# Reading a Nanobody Interface, Swap by Swap

The most distinctive residue at this site is an arginine on a target helix: a positive charge with nonpolar side chains among its neighbours. A binder here has to satisfy both characters. The target is an antibiotic biosynthesis monooxygenase, and the binder is a nanobody, whose three variable loops (CDR1, CDR2 and CDR3) make the contacts discussed below.

The structures here are computer models, and "better" or "worse" reflects computed predictions, not measured binding.

Target sequence: MRAMTVVKFKPKPGMEEEFEALYKSLKREFDGLRRMSLVKSTDGGYFGVGEWDSFDHLVAARQAMQDNLDKFRHTLSSFSEDMGVTDAMSGNVAFRWKFDGAVNGQ

Starting nanobody sequence: DVQLVESGGGLVQAGGSLGLSCAASGTTMSLSLMGWYRQAPGKQREMVATSLTEKYLEYADSAKGRFTISRDNAKNTVYLQMNSLKPEDTAVYYCNYNKDVIFPDSKSYWGQGTQVTVSS

Backbone model:
């Protein structure tokens, strides 16, 4: 069963370019990682999206993902006193639609 | 609207056993990081055991071999079975829920705590 994670980030004012450059430089060679994107949000923040072959693959990458965060943590604002620099959620994919013309064979 | 309610605390003699429960509402815990933490008077709150799904379990060194974390996803409940209790296990025990399984500094929720007292 496929899994996904979505992670919100709030770069400090004036550090957006540094944040993006550091994010681009991250190690991304994880077993079961199928897709990883960083999106500029229309509200001025960012969110990263990861898609994995399974929830177990996502969990196996947990420590490496935390190590990656530490590399760019200094560019981020906290979301609140009770949250650090991420606001994230993960889960199993309930449904996935495949569209013709966007997919090379199996 | 996540609420966590602990139960099962009490007074027990050293060498005895006690089972704690934590019922969660306002969330589905099957893909969550749940844990038991404790705080003794004058000490910092410390991890006792965590469960990331029913597969990935972690224990503090002080709990290994004596305590077992488990969960019943159908009942939205996490448990801590405590055996071979010692007076140094005396503490308030807290249930913790983390919505994110990857980053521990994302939002988490705590129960009110349940007192465990182990007499010699």
């Amino acid at each position: 069963m496929r899994a996904m994670t979505v992670v919100k980030f709030k770069p400090k004012p004036g550090m957006e370019e540094e944040f993006e450059a550091l994010y681009k430089s991250l190690k991304r060679e994880f077993d079961g990682l199928r897709r990883m994107s960083l999106v500029k949000s229309t509200d001025g923040g960012y969110f990263g999206v990861g898609e994995w072959d399974s929830f177990d693959h996502l969990v196996a990458a947990r420590q490496a993902m935390q190590d990656n965060l530490d590399k760019f943590r200094h560019t981020l604002s906290s979301f609140s006193e009770d949250m650090g620099v991420t606001d994230a959620m993960s889960g199993n994919v309930a449904f996935r639609w495949k569209f013709d013309g966007a997919v090379n064979g199996q | 609207d996540v609420q966590l309610v602990e139960s099962g605390g009490g007074l027990v003699q050293a060498g005895g056993s006690l089972g704690l429960s934590c019922a969660a509402s306002g969330t589905t815990m099957s893909l969550s990081l749940m844990g038991w933490y404790r705080q003794a008077p004058g000490k910092q709150r410390e991890m006792v055991a965590t469960s990331l799904t029913e597969k990935y379990l972690e224990y503090a060194d002080s709990a290994k071999g004596r305590f077992t974390i488990s969960r019943d996803n159908a009942k939205n409940t996490v448990y801590l079975q405590m055996n071979s209790l010692k007076p140094e296990d005396t503490a308030v025990y807290y249930c913790n829920y983390n919505k994110d399984v990857i980053f521990p500094d994302s939002k988490s929720y705590w129960g009110q705590g349940t007192q465990v007292t182990v007499s010699s």

Residues are numbered sequentially along each chain. The arginine is target Arg73, and in the starting model binder Asp105 in CDR3 forms a salt bridge with it. Around that pair, CDR3 covers target Val7, Met65, Leu69 and Thr86, while CDR1 and CDR2 reach target Phe55, Asp56 and Val59. Each round below tests swaps on the working design, the best version so far.

## Round 1: L31F/L52A/Y56F

In CDR1, Leu31 packed against target Phe55 and Gly91. In CDR2, Leu52 packed on Val59, while Tyr56 packed on Asp56 and Val59 and hydrogen-bonded to Asp56.

Predicted affinity for the L31F/L52A/Y56F variant went up, and all three swaps joined the working design. Phe31 now also reached Ser90 and Asn92. Ala52 made only slight contact, and Phe56 gave up the hydrogen bond but added Ala60. The broader aromatic contact at 31 may have helped, though the swaps were not separated.

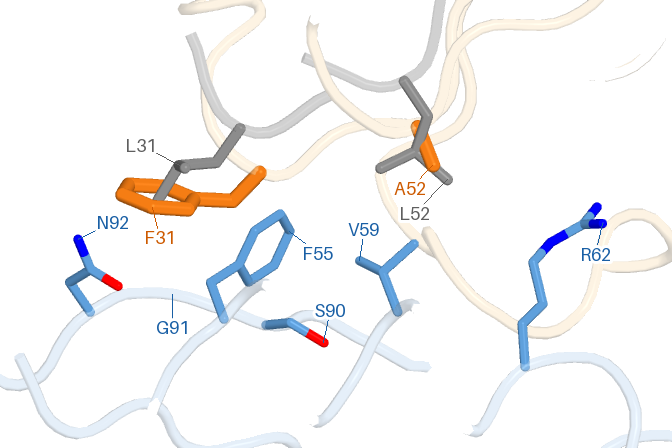
L31F and L52A near target Phe55, Val59, Arg62, Ser90, Gly91 and Asn92, with old side chains gray, new ones orange and target residues blue. These views use one predicted model apiece and draw its polar contacts as dashes; the discussion ignores those that don't recur across predictions.

## Round 2: S32A/D105G/K107P

Ser32 in CDR1 had no steady target contact. In CDR3, Asp105 held its salt bridge with Arg73, packed on Gly84 and shared a backbone-to-backbone hydrogen bond with it; Lys107 packed on Met83.

With S32A/D105G/K107P applied, contact with the target was predicted to weaken, so the working design stood. Gly105 kept only the backbone bond, Pro107 still packed on Met83, and Ser106 lost its side-chain hydrogen bond to the backbone of Thr86. Losing the charge pair with Arg73 is a likely contributor.

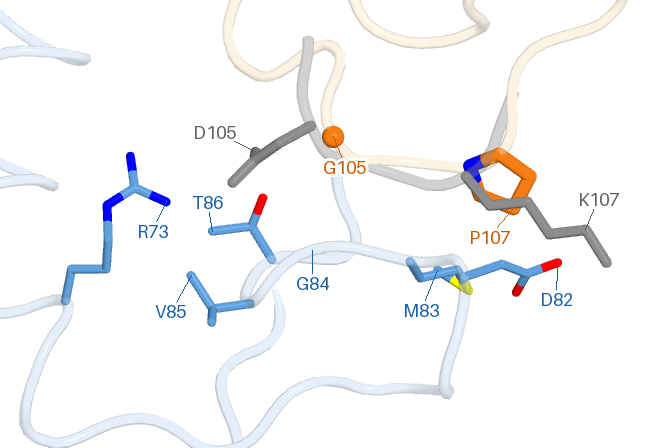
D105G and K107P near target Arg73, Asp82, Met83, Gly84, Val85 and Thr86.

## Round 3: F103Y/D105G/S106G

All three positions are in CDR3. Phe103 packed on target Val7, Met65, Gln66, Leu69 and Thr86. Asp105 had the Arg73 and Gly84 contacts just described, and Ser106 hydrogen-bonded to Thr86.

In the model, F103Y/D105G/S106G rendered the binder about as sticky toward the target as before, and the working design was kept. Tyr103 preserved every packing contact of Phe103. The salt bridge and the Ser106 bonds disappeared, while the backbone of Ile102 gained a hydrogen bond to Arg62. The contacts do not show clearly what offset the losses.

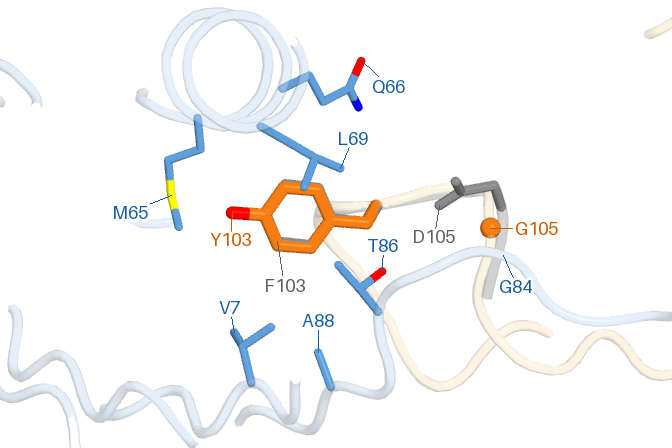
F103Y and D105G near target Val7, Met65, Gln66, Leu69, Gly84, Thr86 and Ala88.

## Round 4: D105G

This round tested the glycine alone. Asp105 still had its salt bridge with Arg73 and its contacts with Gly84.

Binding was evaluated computationally for D105G, which was predicted to hurt it; the swap was dropped. Gly105 only grazed Met83 and Gly84, although Asp100 gained a hydrogen bond to Ser90. Since nothing else was changed, the loss belongs to this swap, and the missing negative charge opposite Arg73 is the likely reason.

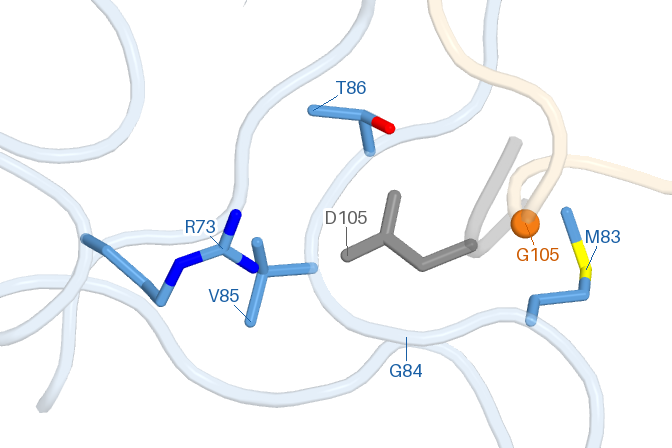
D105G near target Arg73, Met83, Gly84, Val85 and Thr86.

## Round 5: T53N/F103M/K107L

Thr53 in CDR2 packed on target Phe55. In CDR3, Phe103 filled its patch from Val7 to Thr86, and Lys107 packed on Met83.

Predicted affinity for the T53N/F103M/K107L variant went down sharply, and the working design did not change. Asn53 lost Phe55 and lightly touched Asp56 and Val59. Met103 reached Ala88 but lost Gln66 and Leu69, while Leu107 stayed on Met83. New hydrogen bonds from Asp100 to Ser90 and from Ser106 to the backbone of Ala88 did not compensate. Replacing the aromatic ring at 103 may have cost the most, but the round cannot prove it.

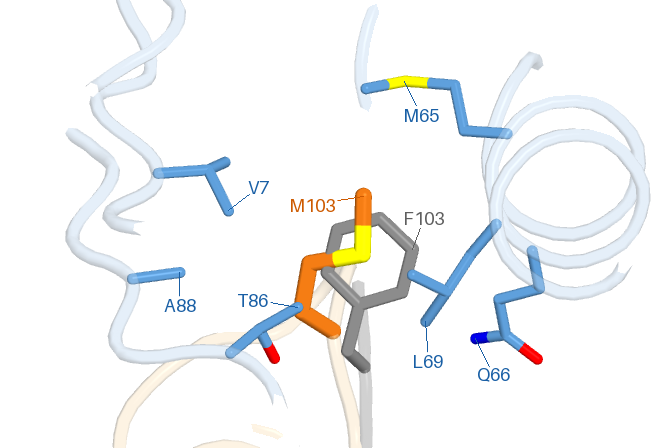
F103M near target Val7, Met65, Gln66, Leu69, Thr86 and Ala88.

## Round 6: F31I/P104R/D105N

Phe31 packed on Phe55, Ser90, Gly91 and Asn92. Pro104 in CDR3 made light contact with Arg62 and Gln66, and Asp105 paired with Arg73.

When F31I/P104R/D105N was applied, contact with the target was predicted to weaken greatly, so none of it was carried forward. Ile31 kept only Phe55 and Gly91. Arg104 sat close to Arg62, and Asn105, which is neutral, lost the salt bridge. An unfavorable charge balance is a plausible reason: one positive charge added near another, and one negative charge removed.

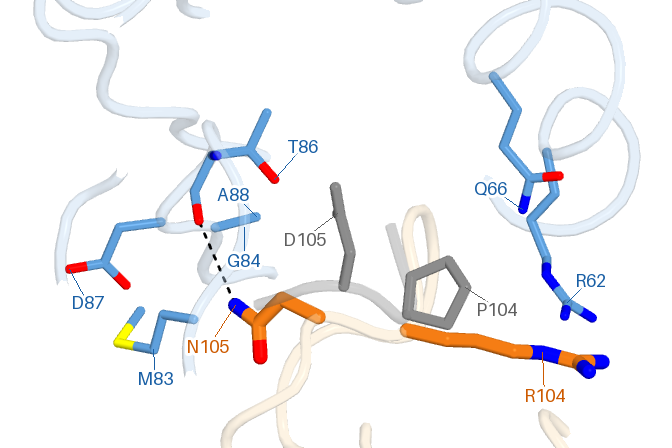
P104R and D105N near target Arg62, Gln66, Met83, Gly84, Thr86, Asp87 and Ala88.

## Round 7: F56Y/D100Y/D105S

Phe56 in CDR2 packed on Asp56, Val59 and Ala60. In CDR3, Asp100 packed on Ala88, and Asp105 held Arg73 and Gly84.

In the model, F56Y/D100Y/D105S rendered the binder far less sticky toward the target, and the working design stayed put. Tyr56 kept its predecessor's contacts, and Tyr100 spread over Thr5, Val7, Ala88, Met89 and Ser90. Ser105 packed on Met83 without the salt bridge, and Ser106 exchanged its bond to Thr86 for bonds to Asp82. More contact did not mean a better prediction; the lost charge pair may be part of why.

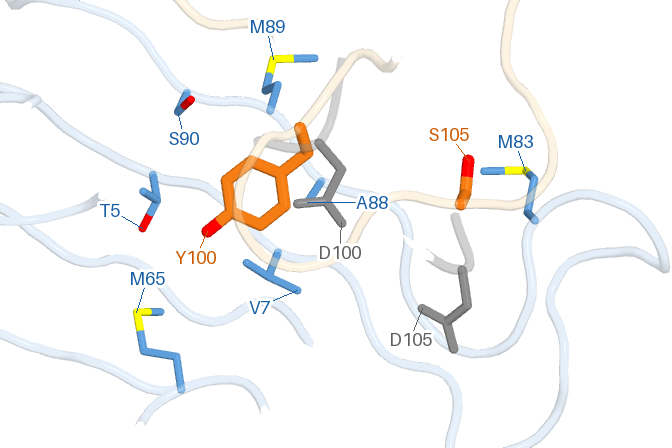
D100Y and D105S near target Thr5, Val7, Met65, Met83, Ala88, Met89 and Ser90.

## Round 8: A52F

Ala52, in CDR2, only lightly touched target Phe55 and Val59.

Binding was evaluated computationally for A52F, which was predicted to hurt it, and alanine remained. Phe52 packed on Val59 and Arg62, but the Lys55 salt bridge with Asp56 and the packing of Lys107 on Met83 were both lost. The larger side chain probably gained local contact at the expense of its surroundings.

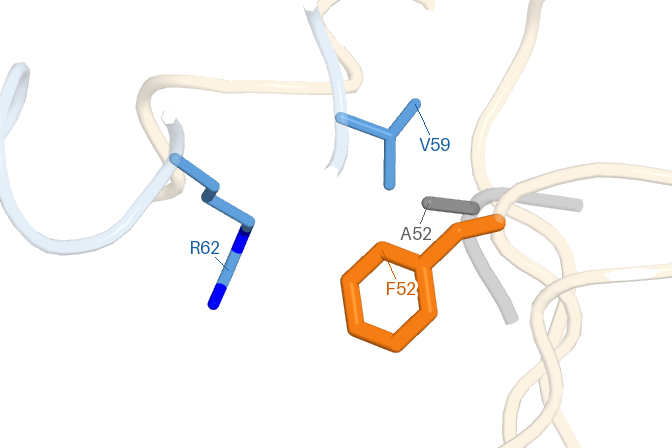
A52F near target Val59 and Arg62.

## Round 9: F56R/E58M/F103L

Phe56 packed on Asp56, Val59 and Ala60. Glu58, also in CDR2, formed a salt bridge with Arg62, and Phe103 packed across its CDR3 patch.

Predicted affinity for the F56R/E58M/F103L variant dropped steeply, and the working design was retained. The model could not place the new side chains reliably, so no new contacts can be read from it. Together the swaps removed two aromatic rings and a negative charge that had paired with Arg62, a reasonable but unseparated explanation.

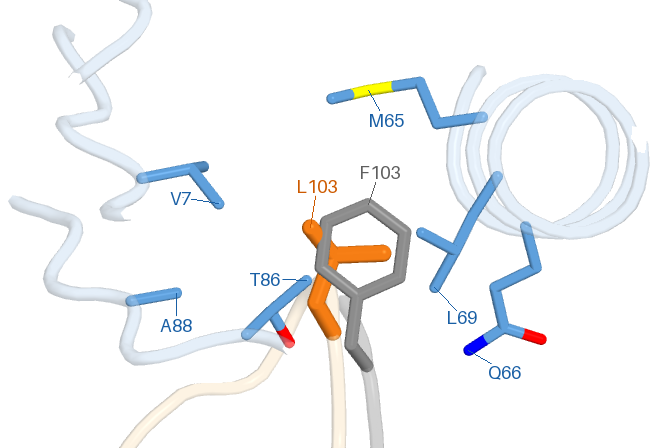
F103L near target Val7, Met65, Gln66, Leu69, Thr86 and Ala88.

## Round 10: T53S/F103Y/S106G

Thr53 packed on Phe55, Phe103 covered its usual patch, and Ser106 hydrogen-bonded to Thr86, including its backbone.

When T53S/F103Y/S106G was applied, contact with the target was predicted to strengthen, and all three swaps entered the working design. Ser53 and Gly106 touched the target only lightly, while Tyr103 kept the full packing set. Leu33 now packed on Arg62, and the Asp105 side chain gained a hydrogen bond to the backbone of Val85. Those gains may explain the improvement, but no single swap can claim it.

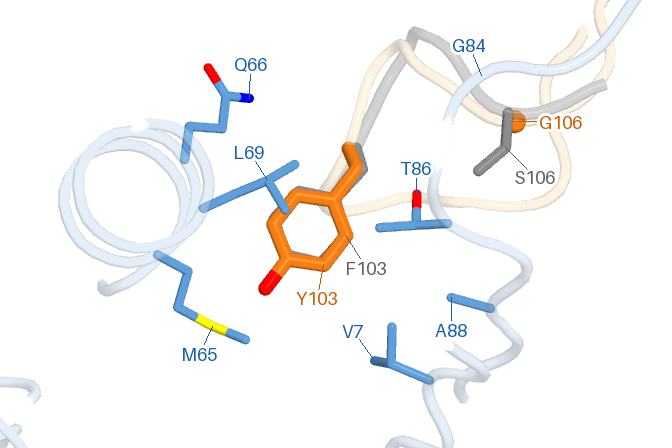
F103Y and S106G near target Val7, Met65, Gln66, Leu69, Gly84, Thr86 and Ala88.

## Round 11: F56L

Phe56 still packed on Asp56, Val59 and Ala60.

In the model, F56L rendered the binder less sticky toward the target, so phenylalanine stayed. Leu56 kept only Val59, and two neighbouring contacts vanished: Leu33 with Arg62, and the Lys55 salt bridge with Asp56. Leucine is nonpolar too, but it lacks the flat aromatic ring that probably gave the broader contact.

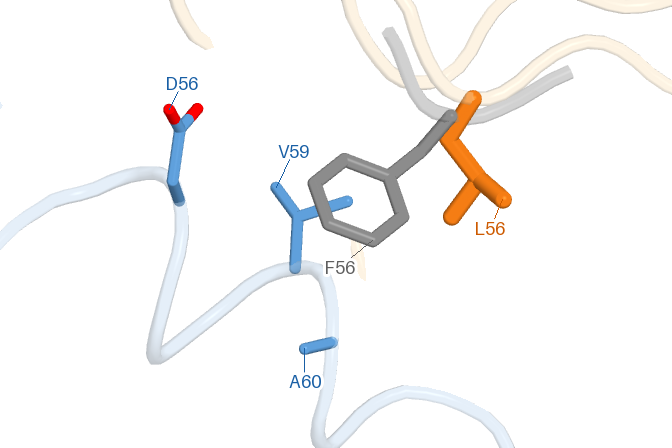
F56L near target Asp56, Val59 and Ala60.

## Round 12: K107P

In the current working design, Lys107 packed on Asp82 and Met83 and formed a salt bridge with Asp82.

Binding was evaluated computationally for K107P, which was predicted to hurt it, and lysine was kept. Pro107 held on to Met83 alone, while Leu33 lost Arg62 and Pro104 lost Gln66. Proline has no charge to offer Asp82, the likeliest reason for the decline.

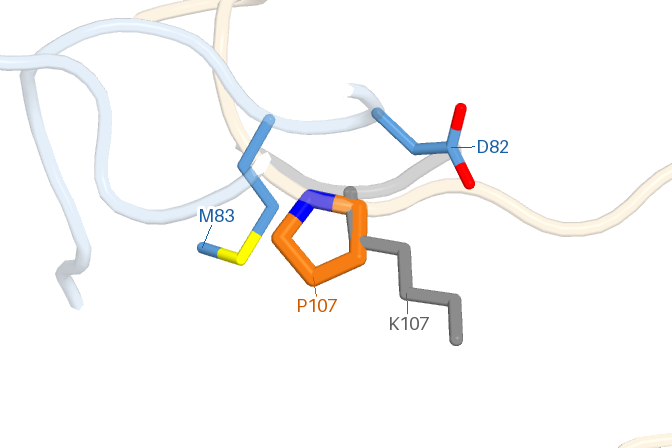
K107P near target Asp82 and Met83.

## Round 13: A52V/E58R/D105R

Ala52 touched Phe55 and Val59 lightly. Glu58 paired with Arg62, and Asp105 paired with Arg73 while also contacting Gly84 and Val85.

Predicted affinity for the A52V/E58R/D105R variant fell heavily, leaving the working design as it was. Val52 packed on Phe55 and Val59, but Arg58 found no steady partner and Arg105 sat near Arg73. Leu33 and Pro104 also lost their contacts. Turning two negative charges positive beside target arginines likely outweighed any gain at 52.

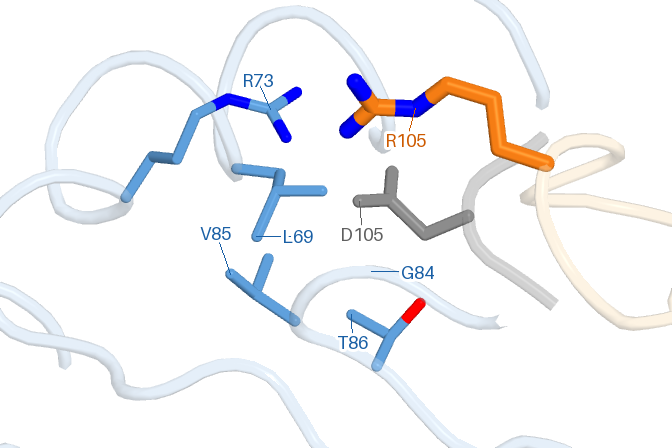
D105R near target Leu69, Arg73, Gly84, Val85 and Thr86.

## Round 14: F31W

Phe31 packed on Phe55, Ser90, Gly91 and Asn92.

With F31W applied, contact with the target was predicted to weaken, and the swap was set aside. Trp31 touched the same four residues, so the contacts do not explain the result. Tryptophan's greater bulk may suit the spot less well, but that is only a guess.

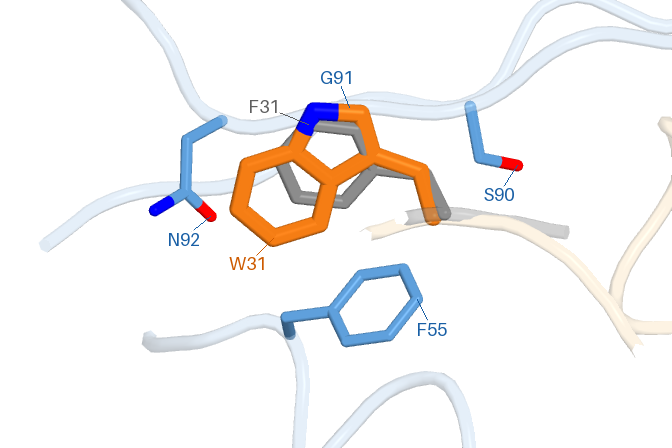
F31W near target Phe55, Ser90, Gly91 and Asn92.

## Round 15: F31L/F56R/Y103F

Phe31 and Phe56 packed as before, and Tyr103 covered Val7, Met65, Gln66, Leu69 and Thr86.

In the model, F31L/F56R/Y103F rendered the binder much less sticky toward the target, and nothing was carried forward. Leu31 kept only Phe55, Arg56 lost Asp56, and the Lys55 salt bridge disappeared. Phe103 retained every contact, and Val101 gained Val59. The reduced contact at 31 and 56 is the more visible weakness, though the round does not isolate it.

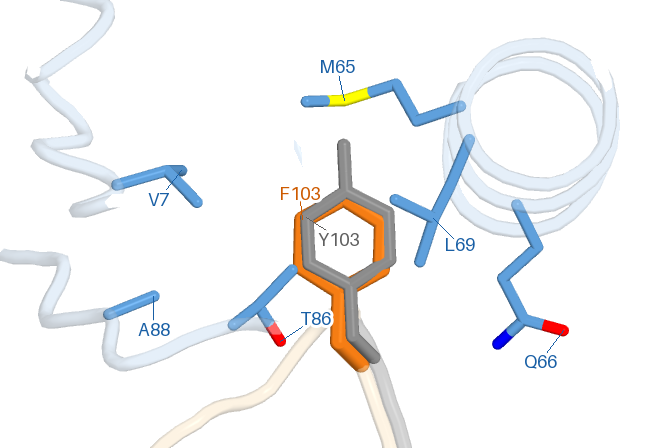
Y103F near target Val7, Met65, Gln66, Leu69, Thr86 and Ala88.

## Round 16: S108Q

Ser108, late in CDR3, had no steady contact with the target.

Binding was evaluated computationally for S108Q, which was predicted to help it, and glutamine joined the working design. Gln108 had no steady target contact either. The benefit belongs to this swap, but the contacts leave its cause unexplained.

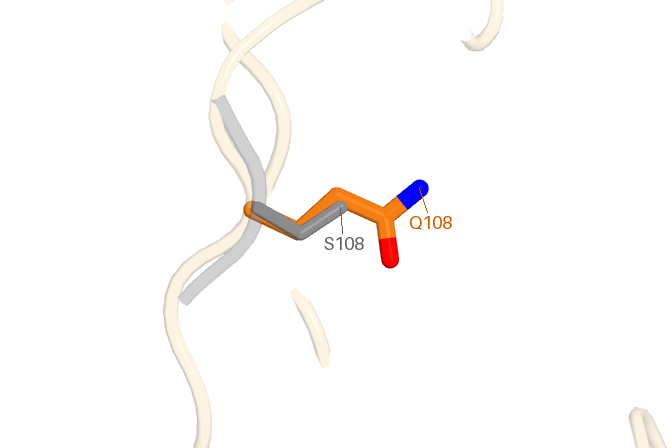
S108Q, with no target residue close enough to be drawn.

## Round 17: S53T/Y103R/K107R

Ser53 packed on Phe55, Tyr103 covered its CDR3 patch, and Lys107 paired with Asp82 and packed on Met83.

Predicted affinity for the S53T/Y103R/K107R variant went down by a wide margin, and the working design held. The new side chains could not be placed with confidence. Arg103 would bring a charge to a patch that includes nonpolar Val7, Met65 and Leu69, a likely problem, although the three swaps were tested only together.

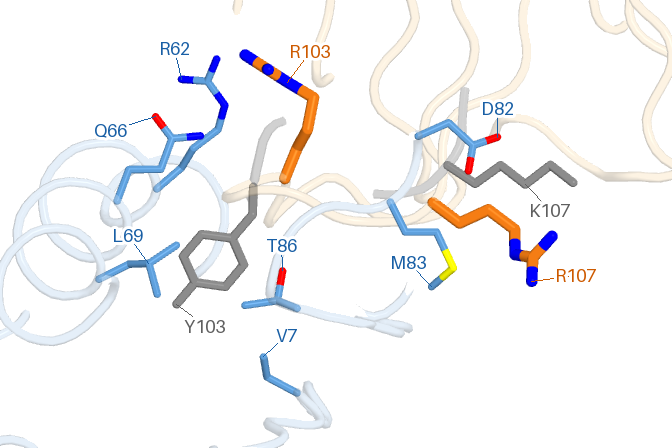
Y103R and K107R near target Val7, Arg62, Gln66, Leu69, Asp82, Met83 and Thr86.

## The design that came out ahead

The best design was the one set in Round 16. It carries L31F/L52A/T53S/Y56F/F103Y/S106G/S108Q relative to the start, and its predicted affinity is far better.

Final nanobody sequence: DVQLVESGGGLVQAGGSLGLSCAASGTTMSFSLMGWYRQAPGKQREMVATSASEKFLEYADSAKGRFTISRDNAKNTVYLQMNSLKPEDTAVYYCNYNKDVIYPDGKQYWGQGTQVTVSS

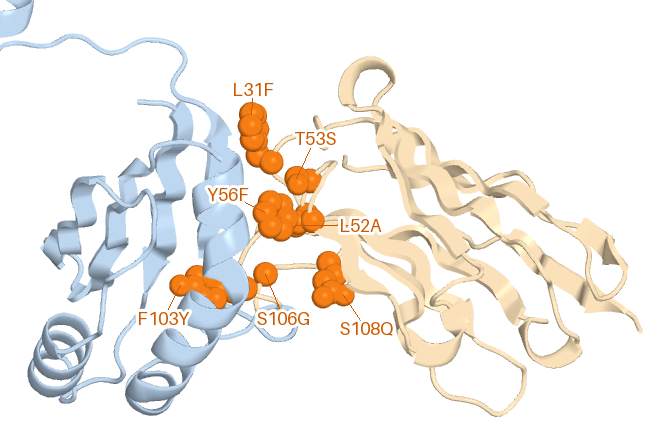
The whole final complex, with the target pale blue, the binder pale orange and the side chains that differ from the start shown as orange spheres.

## What this target wants from a binder

The predictions favor matching charges around an aromatic core. At 105, aspartate suits Arg73: glycine alone was worse, and asparagine, serine and arginine appeared only in combinations that fared far worse. One glycine combination broke even, so the loss can be offset. At 107, lysine suits Asp82, and proline alone was worse. Glu58 opposite Arg62 and Lys55 opposite Asp56 look worth keeping, though position 58 was changed only in company and 55 never directly.

At 103, the predictions favor an aromatic ring. Phenylalanine and tyrosine made the same contacts, while methionine, leucine and arginine appeared only in badly faring groups. Phenylalanine is the best choice seen at 31 and 56: tryptophan alone was worse at 31, and leucine alone was worse at 56. At 52, small alanine is favored over phenylalanine.

Some lessons stay tentative. Ser53 and Gly106 were accepted only alongside F103Y, and Gln108 helped for no visible reason. The clearest things to avoid are removing the negative charge facing Arg73, placing positive charge near the target's arginines, and judging a swap by its number of contacts alone.